The target was a DUF3562 domain-containing protein from Actinomycetes.

Target sequence: MAVETREEDAIRGVVERLTSAYEKTCTPEQVEAAVGTAHAAFSERPVRDFVPVLVERKARALLNEAQG

Starting nanobody, numbered sequentially along the chain: QVQLVESGGGLVQAGGSLRLSCAASGFTFSSSDMGWYRQAPGKQRELVAAILNDGFTHYADFVKGRFTISRGNAKNTVYLQMNSLSVEDTAVYYCATFDVERILSYSDIYWGQGTQVTVSS

Folding the sequences together gives this model.
């Protein structure tokens, strides 16, 4: 469905942005894992519009905790 | 009651800029999540940008760095600065407020009346 494709593209964009933002402190594999964990946390949300923004915020929190 | 009043739309040539404003009332603005949606003719309404109550911002991939969302909590206003506009940006732009942690349906989102943005080539 177009909605699923749009969400998948947005999540790919989150991975790309966070890989770049955390390149000095996290591996791409760690970023992908954090984004995957965050994305799964919102799998049951009925309104999907904000899933990418929630995923990005949560993934950043996970990556920041890993640095600490 | 929640009220959102958009302004700043209009006709602009491709490559040009517009700044949209949304005056909000009827709720605690500083603790609310805000966003901009748009709807082009024949298309579904789509999220353009969001600014959460903690200041975190998010942009749709099609924005590609051209738009900036911001908020003035002292003025109860959210803004969308739109640069490098193209004809594909032609749409009605809607201000929205919501609680991103609690949305279960589109009825949980409060909308303004919308402001028309038209980009001519």
């Amino acid at each position: 469905m177009a909605v699923e494709t749009r969400e998948e593209d947005a999540i790919r964009g989150v991975v790309e942005r966070l890989t770049s933002a955390y390149e000095k402190t996290c591996t791409p594999e760690q970023v992908e894992a954090a984004v995957g964990t965050a994305h799964a946390a919102f799998s049951e949300r009925p309104v999907r519009d904000f899933v990418p923004v929630l995923v990005e915020r949560k993934a950043r929190a996970l990556l920041n905790e890993a640095q600490g | 009651q929640v009220q959102l009043v958009e302004s700043g739309g209009g006709l602009v040539q491709a490559g040009g800029s517009l700044r949209l404003s949304c005056a909000a009332s009827g709720f605690t603005f500083s603790s609310s999540d805000m966003g901009w949606y748009r709807q082009a003719p024949g298309k579904q309404r789509e999220l353009v940008a969001a600014i959460l109550n903690d200041g975190f911002t998010h942009y749709a991939d099609f924005v590609k760095g051209r738009f900036t969302i911001s908020r003035g909590n002292a003025k109860n206003t959210v803004y969308l600065q739109m640069n490098s506009l193209s004809v594909e940006d032609t749409a009605v732009y809607y201000c929205a407020t919501f609680d991103v942690e609690r949305i279960l349906s589109y009825s949980d989102i409060y909308w303004g009346q919308g402001t028309q943005v038209t980009v001519s080539s």

Every structure, gain, loss and tie described here was computed rather than measured.

The first variant carried E101->M in the binder's CDR3, where glutamate had formed salt bridges with target R45 and R57. With methionine swapped in, predicted binding ended up about level with the starting design, which remained the reference, meaning the best design so far. M101 made a backbone hydrogen bond to target R45 but neither salt bridge, suggesting that the charge was dispensable.

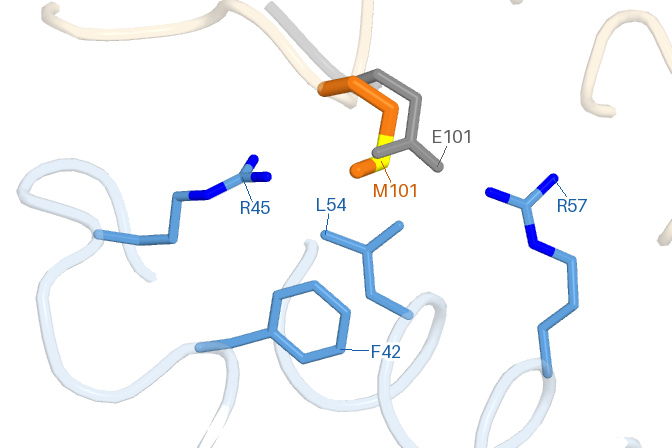
E101->M is shown with the old side chain in gray, the new one in orange, and target F42, R45, L54 and R57 in blue. The close-ups each come from a single predicted structure, whose polar contacts are dashed; a bond that most other predictions lack is treated as absent in the text.

E101->F + I103->F replaced the same glutamate along with an isoleucine that lay against target V47 and F50. This variant was predicted to perform worse than the reference. It could not be placed reliably on the target. Two added rings may have crowded CDR3, but neither was tested alone.

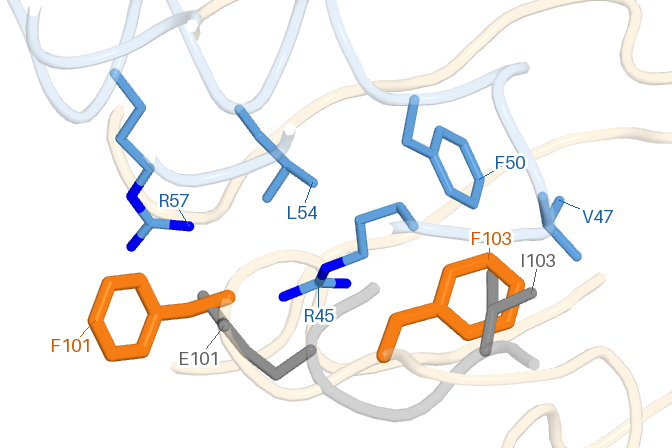
E101->F + I103->F is shown with target R45, V47, F50, L54 and R57.

The binder was next changed by F56->Y + I103->M. In CDR2, F56 had covered target V53, E56 and R57, while I103 had met target V47 and F50. What followed was impaired predicted binding. The model settled on no dependable arrangement, so the cost could have come from the added hydroxyl, the more flexible methionine, or both.

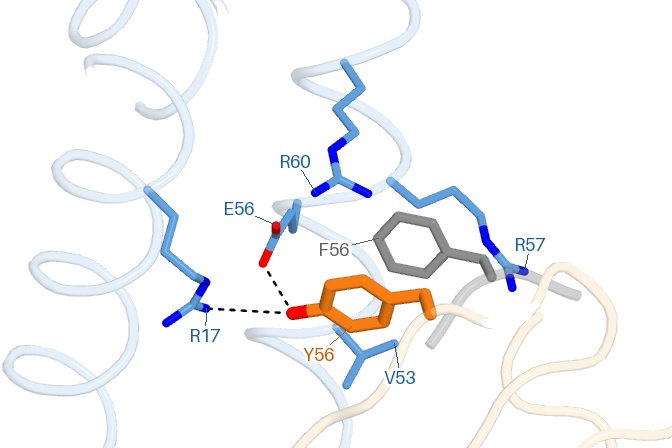
F56->Y is shown near target V53, E56, R57 and R60.

F98->L + I109->L altered two CDR3 residues that both rested on target F50. Compared with the reference, the pair was predicted to reduce affinity. The new contacts were uncertain. Since leucine is also hydrophobic, the packing around target F50 probably depended on side-chain shape as well.

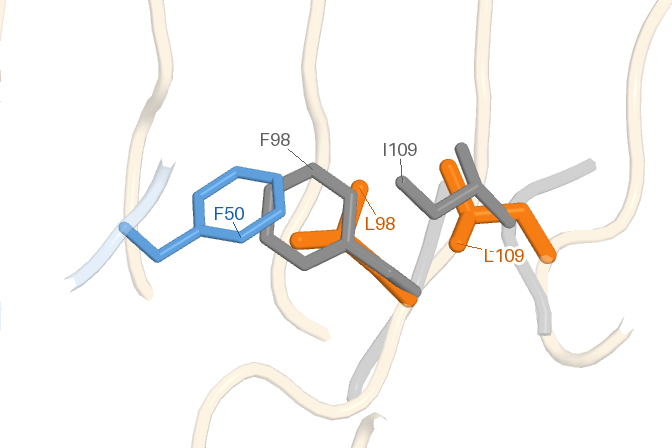
F98->L + I109->L is shown around target F50.

V100->F replaced a CDR3 valine that touched target F50 and L54 and hydrogen-bonded through its backbone to target R45. Set against the reference, the variant's computed binding was inferior. No trustworthy complex emerged, and a plausible explanation is that the ring was too large for the space valine had filled.

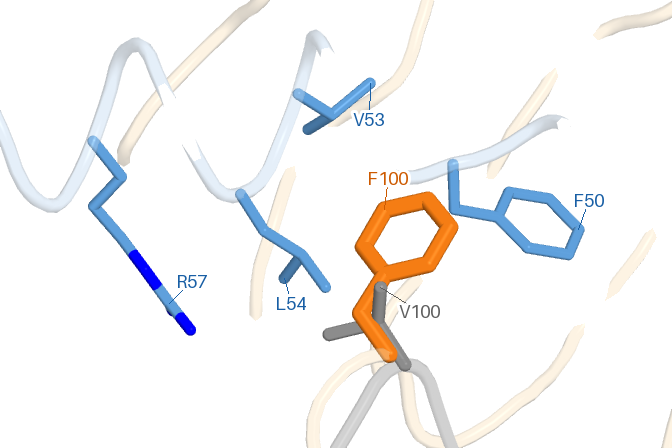
V100->F is shown among target F50, V53, L54 and R57.

F56->Q + Y106->N exchanged two rings for amides. F56 had lain across target V53, E56 and R57, and Y106 in CDR3 had contacted target V47 and D49, hydrogen-bonding to the latter. The swap left a weaker predicted binder. Its position on the target was unresolved, though lost aromatic packing at either site could account for the decline.

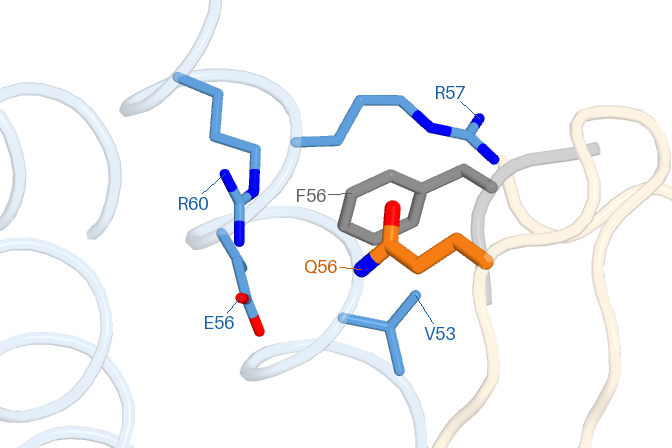
F56->Q is shown beside target V53, E56, R57 and R60.

F56->Y + I103->F enlarged both the ring over target V53, E56 and R57 and the side chain beside target V47 and F50. In the prediction, it performed worse than the reference and had no reliable binding geometry. Each substitution had now appeared in two unfavorable pairs, hinting at limited room without establishing the effect of either.

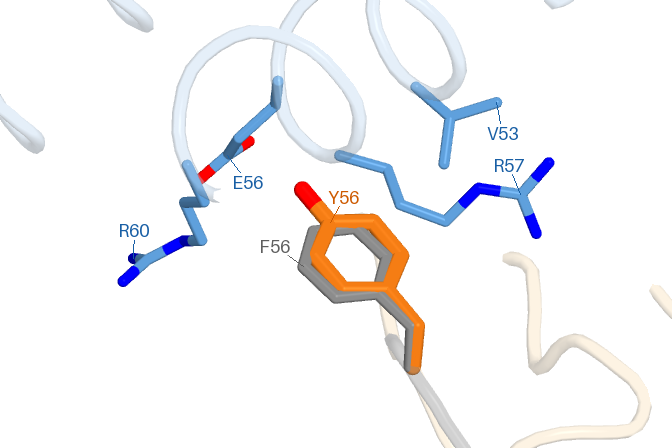
F56->Y is shown near target V53, E56, R57 and R60, with the variant laid onto the reference's pose.

Y59->D + L104->R changed a CDR2 tyrosine with no consistent target contact and a CDR3 leucine that touched target P46. The result was enhanced predicted binding, and this variant became the reference. R104 still touched target P46, D59 had no stable partner, and binder F62 gained a contact with target R6. An acidic residue might suit this arginine-rich surface, but the contacts did not clearly explain the gain or assign it to either substitution.

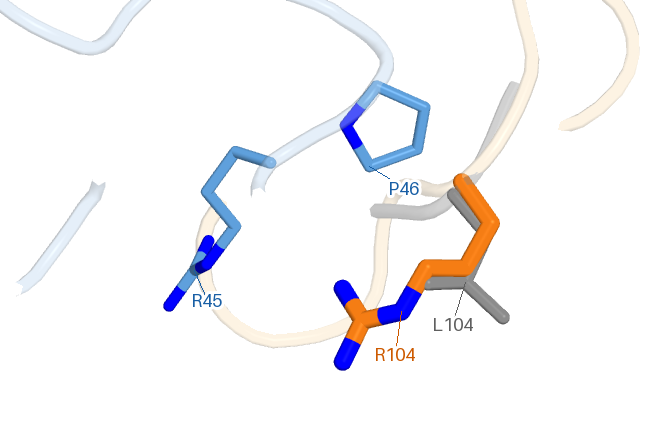
L104->R is shown with target R45 and P46.

E101->R + Y106->N reversed the charge that paired with target R45 and R57 and removed the ring on target V47 and D49. Relative to the reference, it was predicted roughly to preserve affinity, and it was not carried forward. R101 only grazed target R45, as N106 did target V47. Elsewhere, binder A50 met target V53, and binder H58 and D59 gained hydrogen bonds to target E56 and R17, respectively. Contacts from binder L47, F56 and F62 to target D49, R60 and R6 disappeared. These changes may have balanced out.

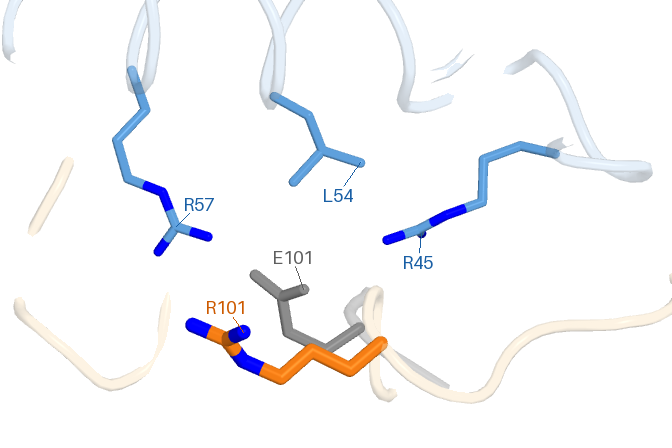
E101->R is shown with target R45, L54 and R57.

L52->Y + S105->G replaced a CDR2 leucine seated on target V53 and R57 and a CDR3 serine that just brushed target V47. Modelled binding was far inferior to that of the reference, and no credible bound structure was obtained. Tyrosine may have been too bulky against the target helix, or glycine may have loosened the loop.

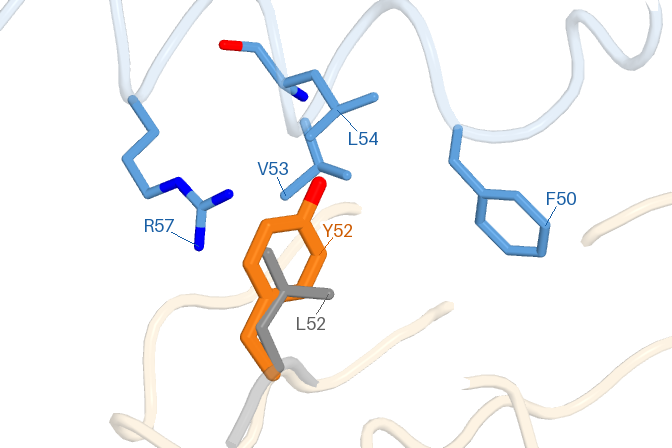
L52->Y is shown near target F50, V53, L54 and R57, with the variant superimposed on the reference's pose.

H58->Y changed a CDR2 histidine lying against target P52 and V53. With tyrosine swapped in, the nanobody ended up a stronger predicted binder and became the reference. Y58 kept both contacts, while neighboring D59 gained a salt bridge and a backbone hydrogen bond to target R17. Binder A50 also reached target V53, although binder L47 and F56 lost touch with target D49 and R60, respectively. The larger ring probably seated CDR2 in a way that helped its neighbors engage.

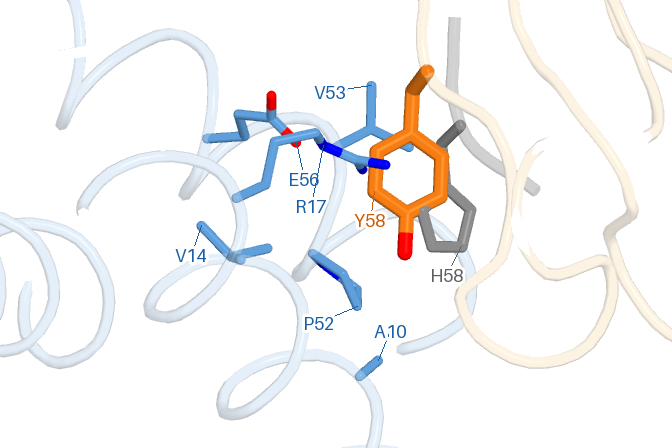
H58->Y is shown with target A10, V14, R17, P52, V53 and E56.

Y106->H replaced the tyrosine that leaned on target V47 and D49 and hydrogen-bonded to that aspartate. Against the target, this variant was predicted to outperform the reference, and it took over that role. H106 preserved those interactions, while binder R104 lost its contact with target P46. A smaller polar ring may have fitted this target loop more comfortably, but the contacts alone did not explain the improvement.

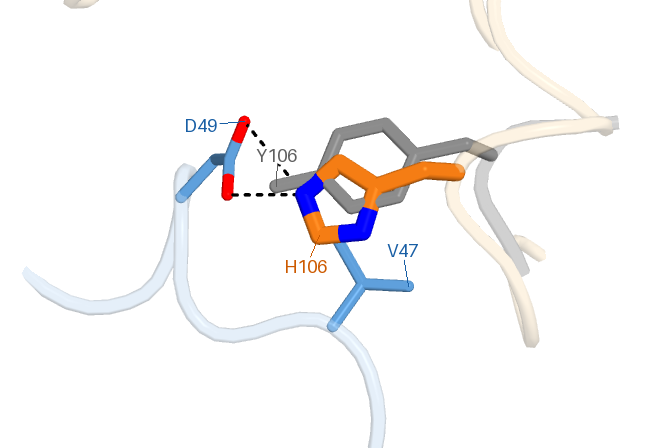
Y106->H is shown beside target V47 and D49.

The binder was then changed by F56->D + Y58->V, removing one ring from target V53, E56 and R57 and another from target P52 and V53. A large impairment in predicted binding followed. The binder shifted, D56 made no lasting contact, and V58 retained only target V53. Binder E101 gained a backbone hydrogen bond to target R45, but binder D59 lost its own to target R17, and binder Y37 and A50 lost packing contacts. Stripping so much hydrophobic surface from CDR2 likely unseated it.

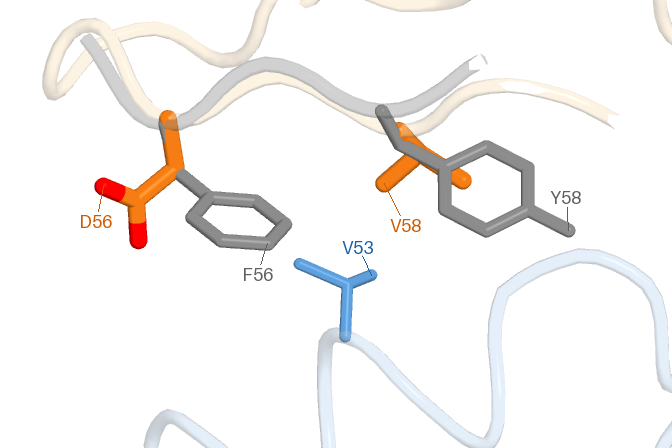
F56->D + Y58->V is shown with target V53, with the old binder laid onto the new pose.

V100->I added one carbon to the valine that contacted target F50 and L54 and bonded through its backbone to target R45. It was predicted to leave affinity about the same, so the reference kept valine. I100 maintained those interactions and also reached target V53. The site apparently had room for a little more bulk, but the extra contact brought no clear benefit.

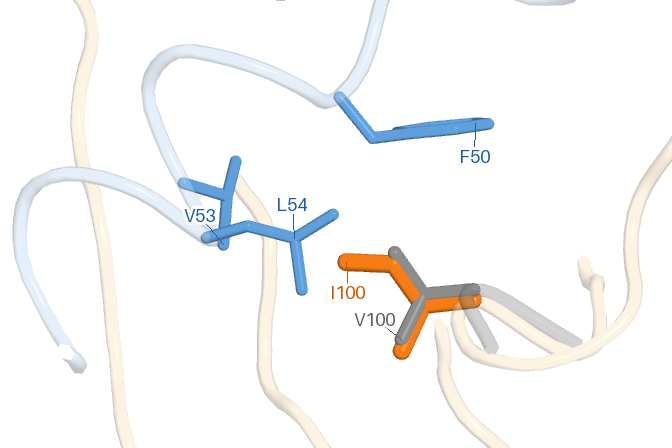
V100->I is shown among target F50, V53 and L54.

Y58->H + V100->L changed the ring on target P52 and V53 and the valine beside target R45, F50 and L54. Set against the reference, its computed binding was inferior. Both positions kept their contacts, and H58 added a hydrogen bond to target E56. Tyrosine had already outranked histidine as a single substitution, so its removal probably contributed, while the effect of leucine remained unknown.

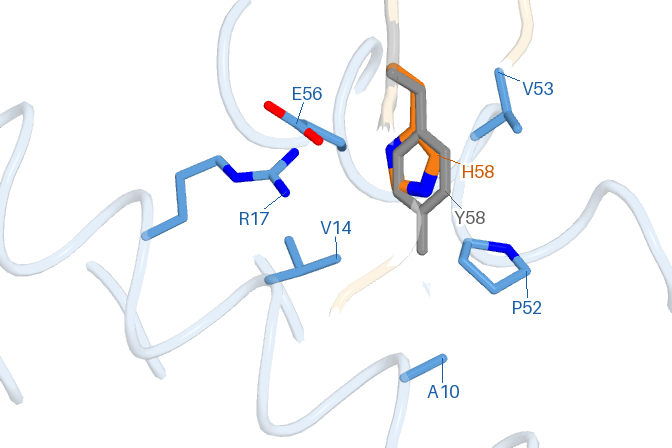
Y58->H is shown with target A10, V14, R17, P52, V53 and E56.

D54->S + Y58->I replaced a CDR2 aspartate paired with target R57 and the tyrosine on target P52 and V53. The swap produced a far weaker predicted binder. S54 had no persistent partner. Although I58 still met target P52 and V53, binder A50 lost target V53 and binder D59 lost both links to target R17. The missing charge and the missing ring may each have undermined CDR2.

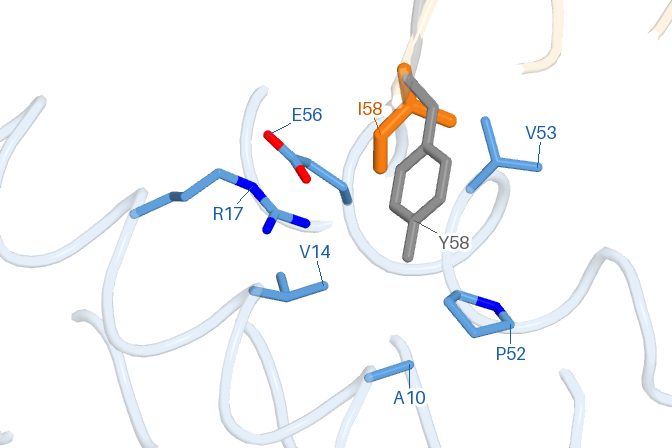
Y58->I is shown near target A10, V14, R17, P52, V53 and E56.

The best design overall carried H58->Y + Y59->D + L104->R + Y106->H. It was predicted to bind far better than the starting nanobody, and its interface was modelled with confidence.

Final sequence: QVQLVESGGGLVQAGGSLRLSCAASGFTFSSSDMGWYRQAPGKQRELVAAILNDGFTYDADFVKGRFTISRGNAKNTVYLQMNSLSVEDTAVYYCATFDVERIRSHSDIYWGQGTQVTVSS

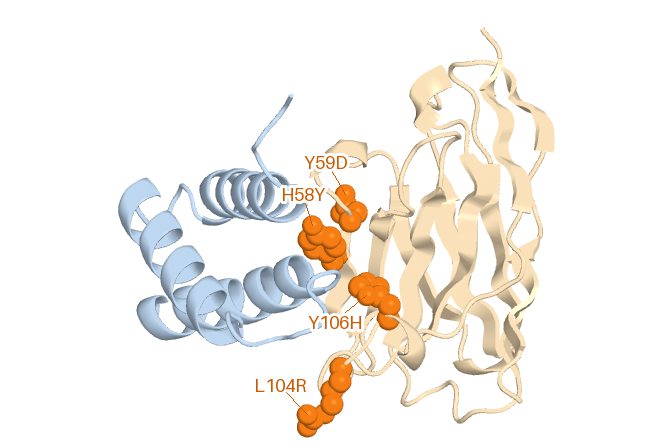
The whole final complex is shown with the target in pale blue, the binder in pale orange and the side chains that differ from the start as orange spheres.

The predictions favor a binder that covers target F50 and V53 with closely fitting hydrophobic side chains. Binder Y37, L47, F98, V100, I103 and I109 surrounded target F50, with valine or isoleucine suiting position 100. Binder A50, L52, F56 and Y58 covered target V53, and the evidence for a particular side chain was clearest for tyrosine at 58.

Around that core, the predictions favor polar partners for the target's charges: aspartates at binder positions 54 and 59 for target R57 and R17, and hydrogen bonds to target D49 from binder Y37 and position 106, where histidine outranked tyrosine. The charge at binder position 101 appeared optional, and R104 was favored only as part of a pair with D59. The predictions argue against phenylalanine at binder position 100 and, on the less certain evidence of paired substitutions, against bulkier rings at 52 or 103, leucines at both 98 and 109, replacing F56, or giving up the ring at 58.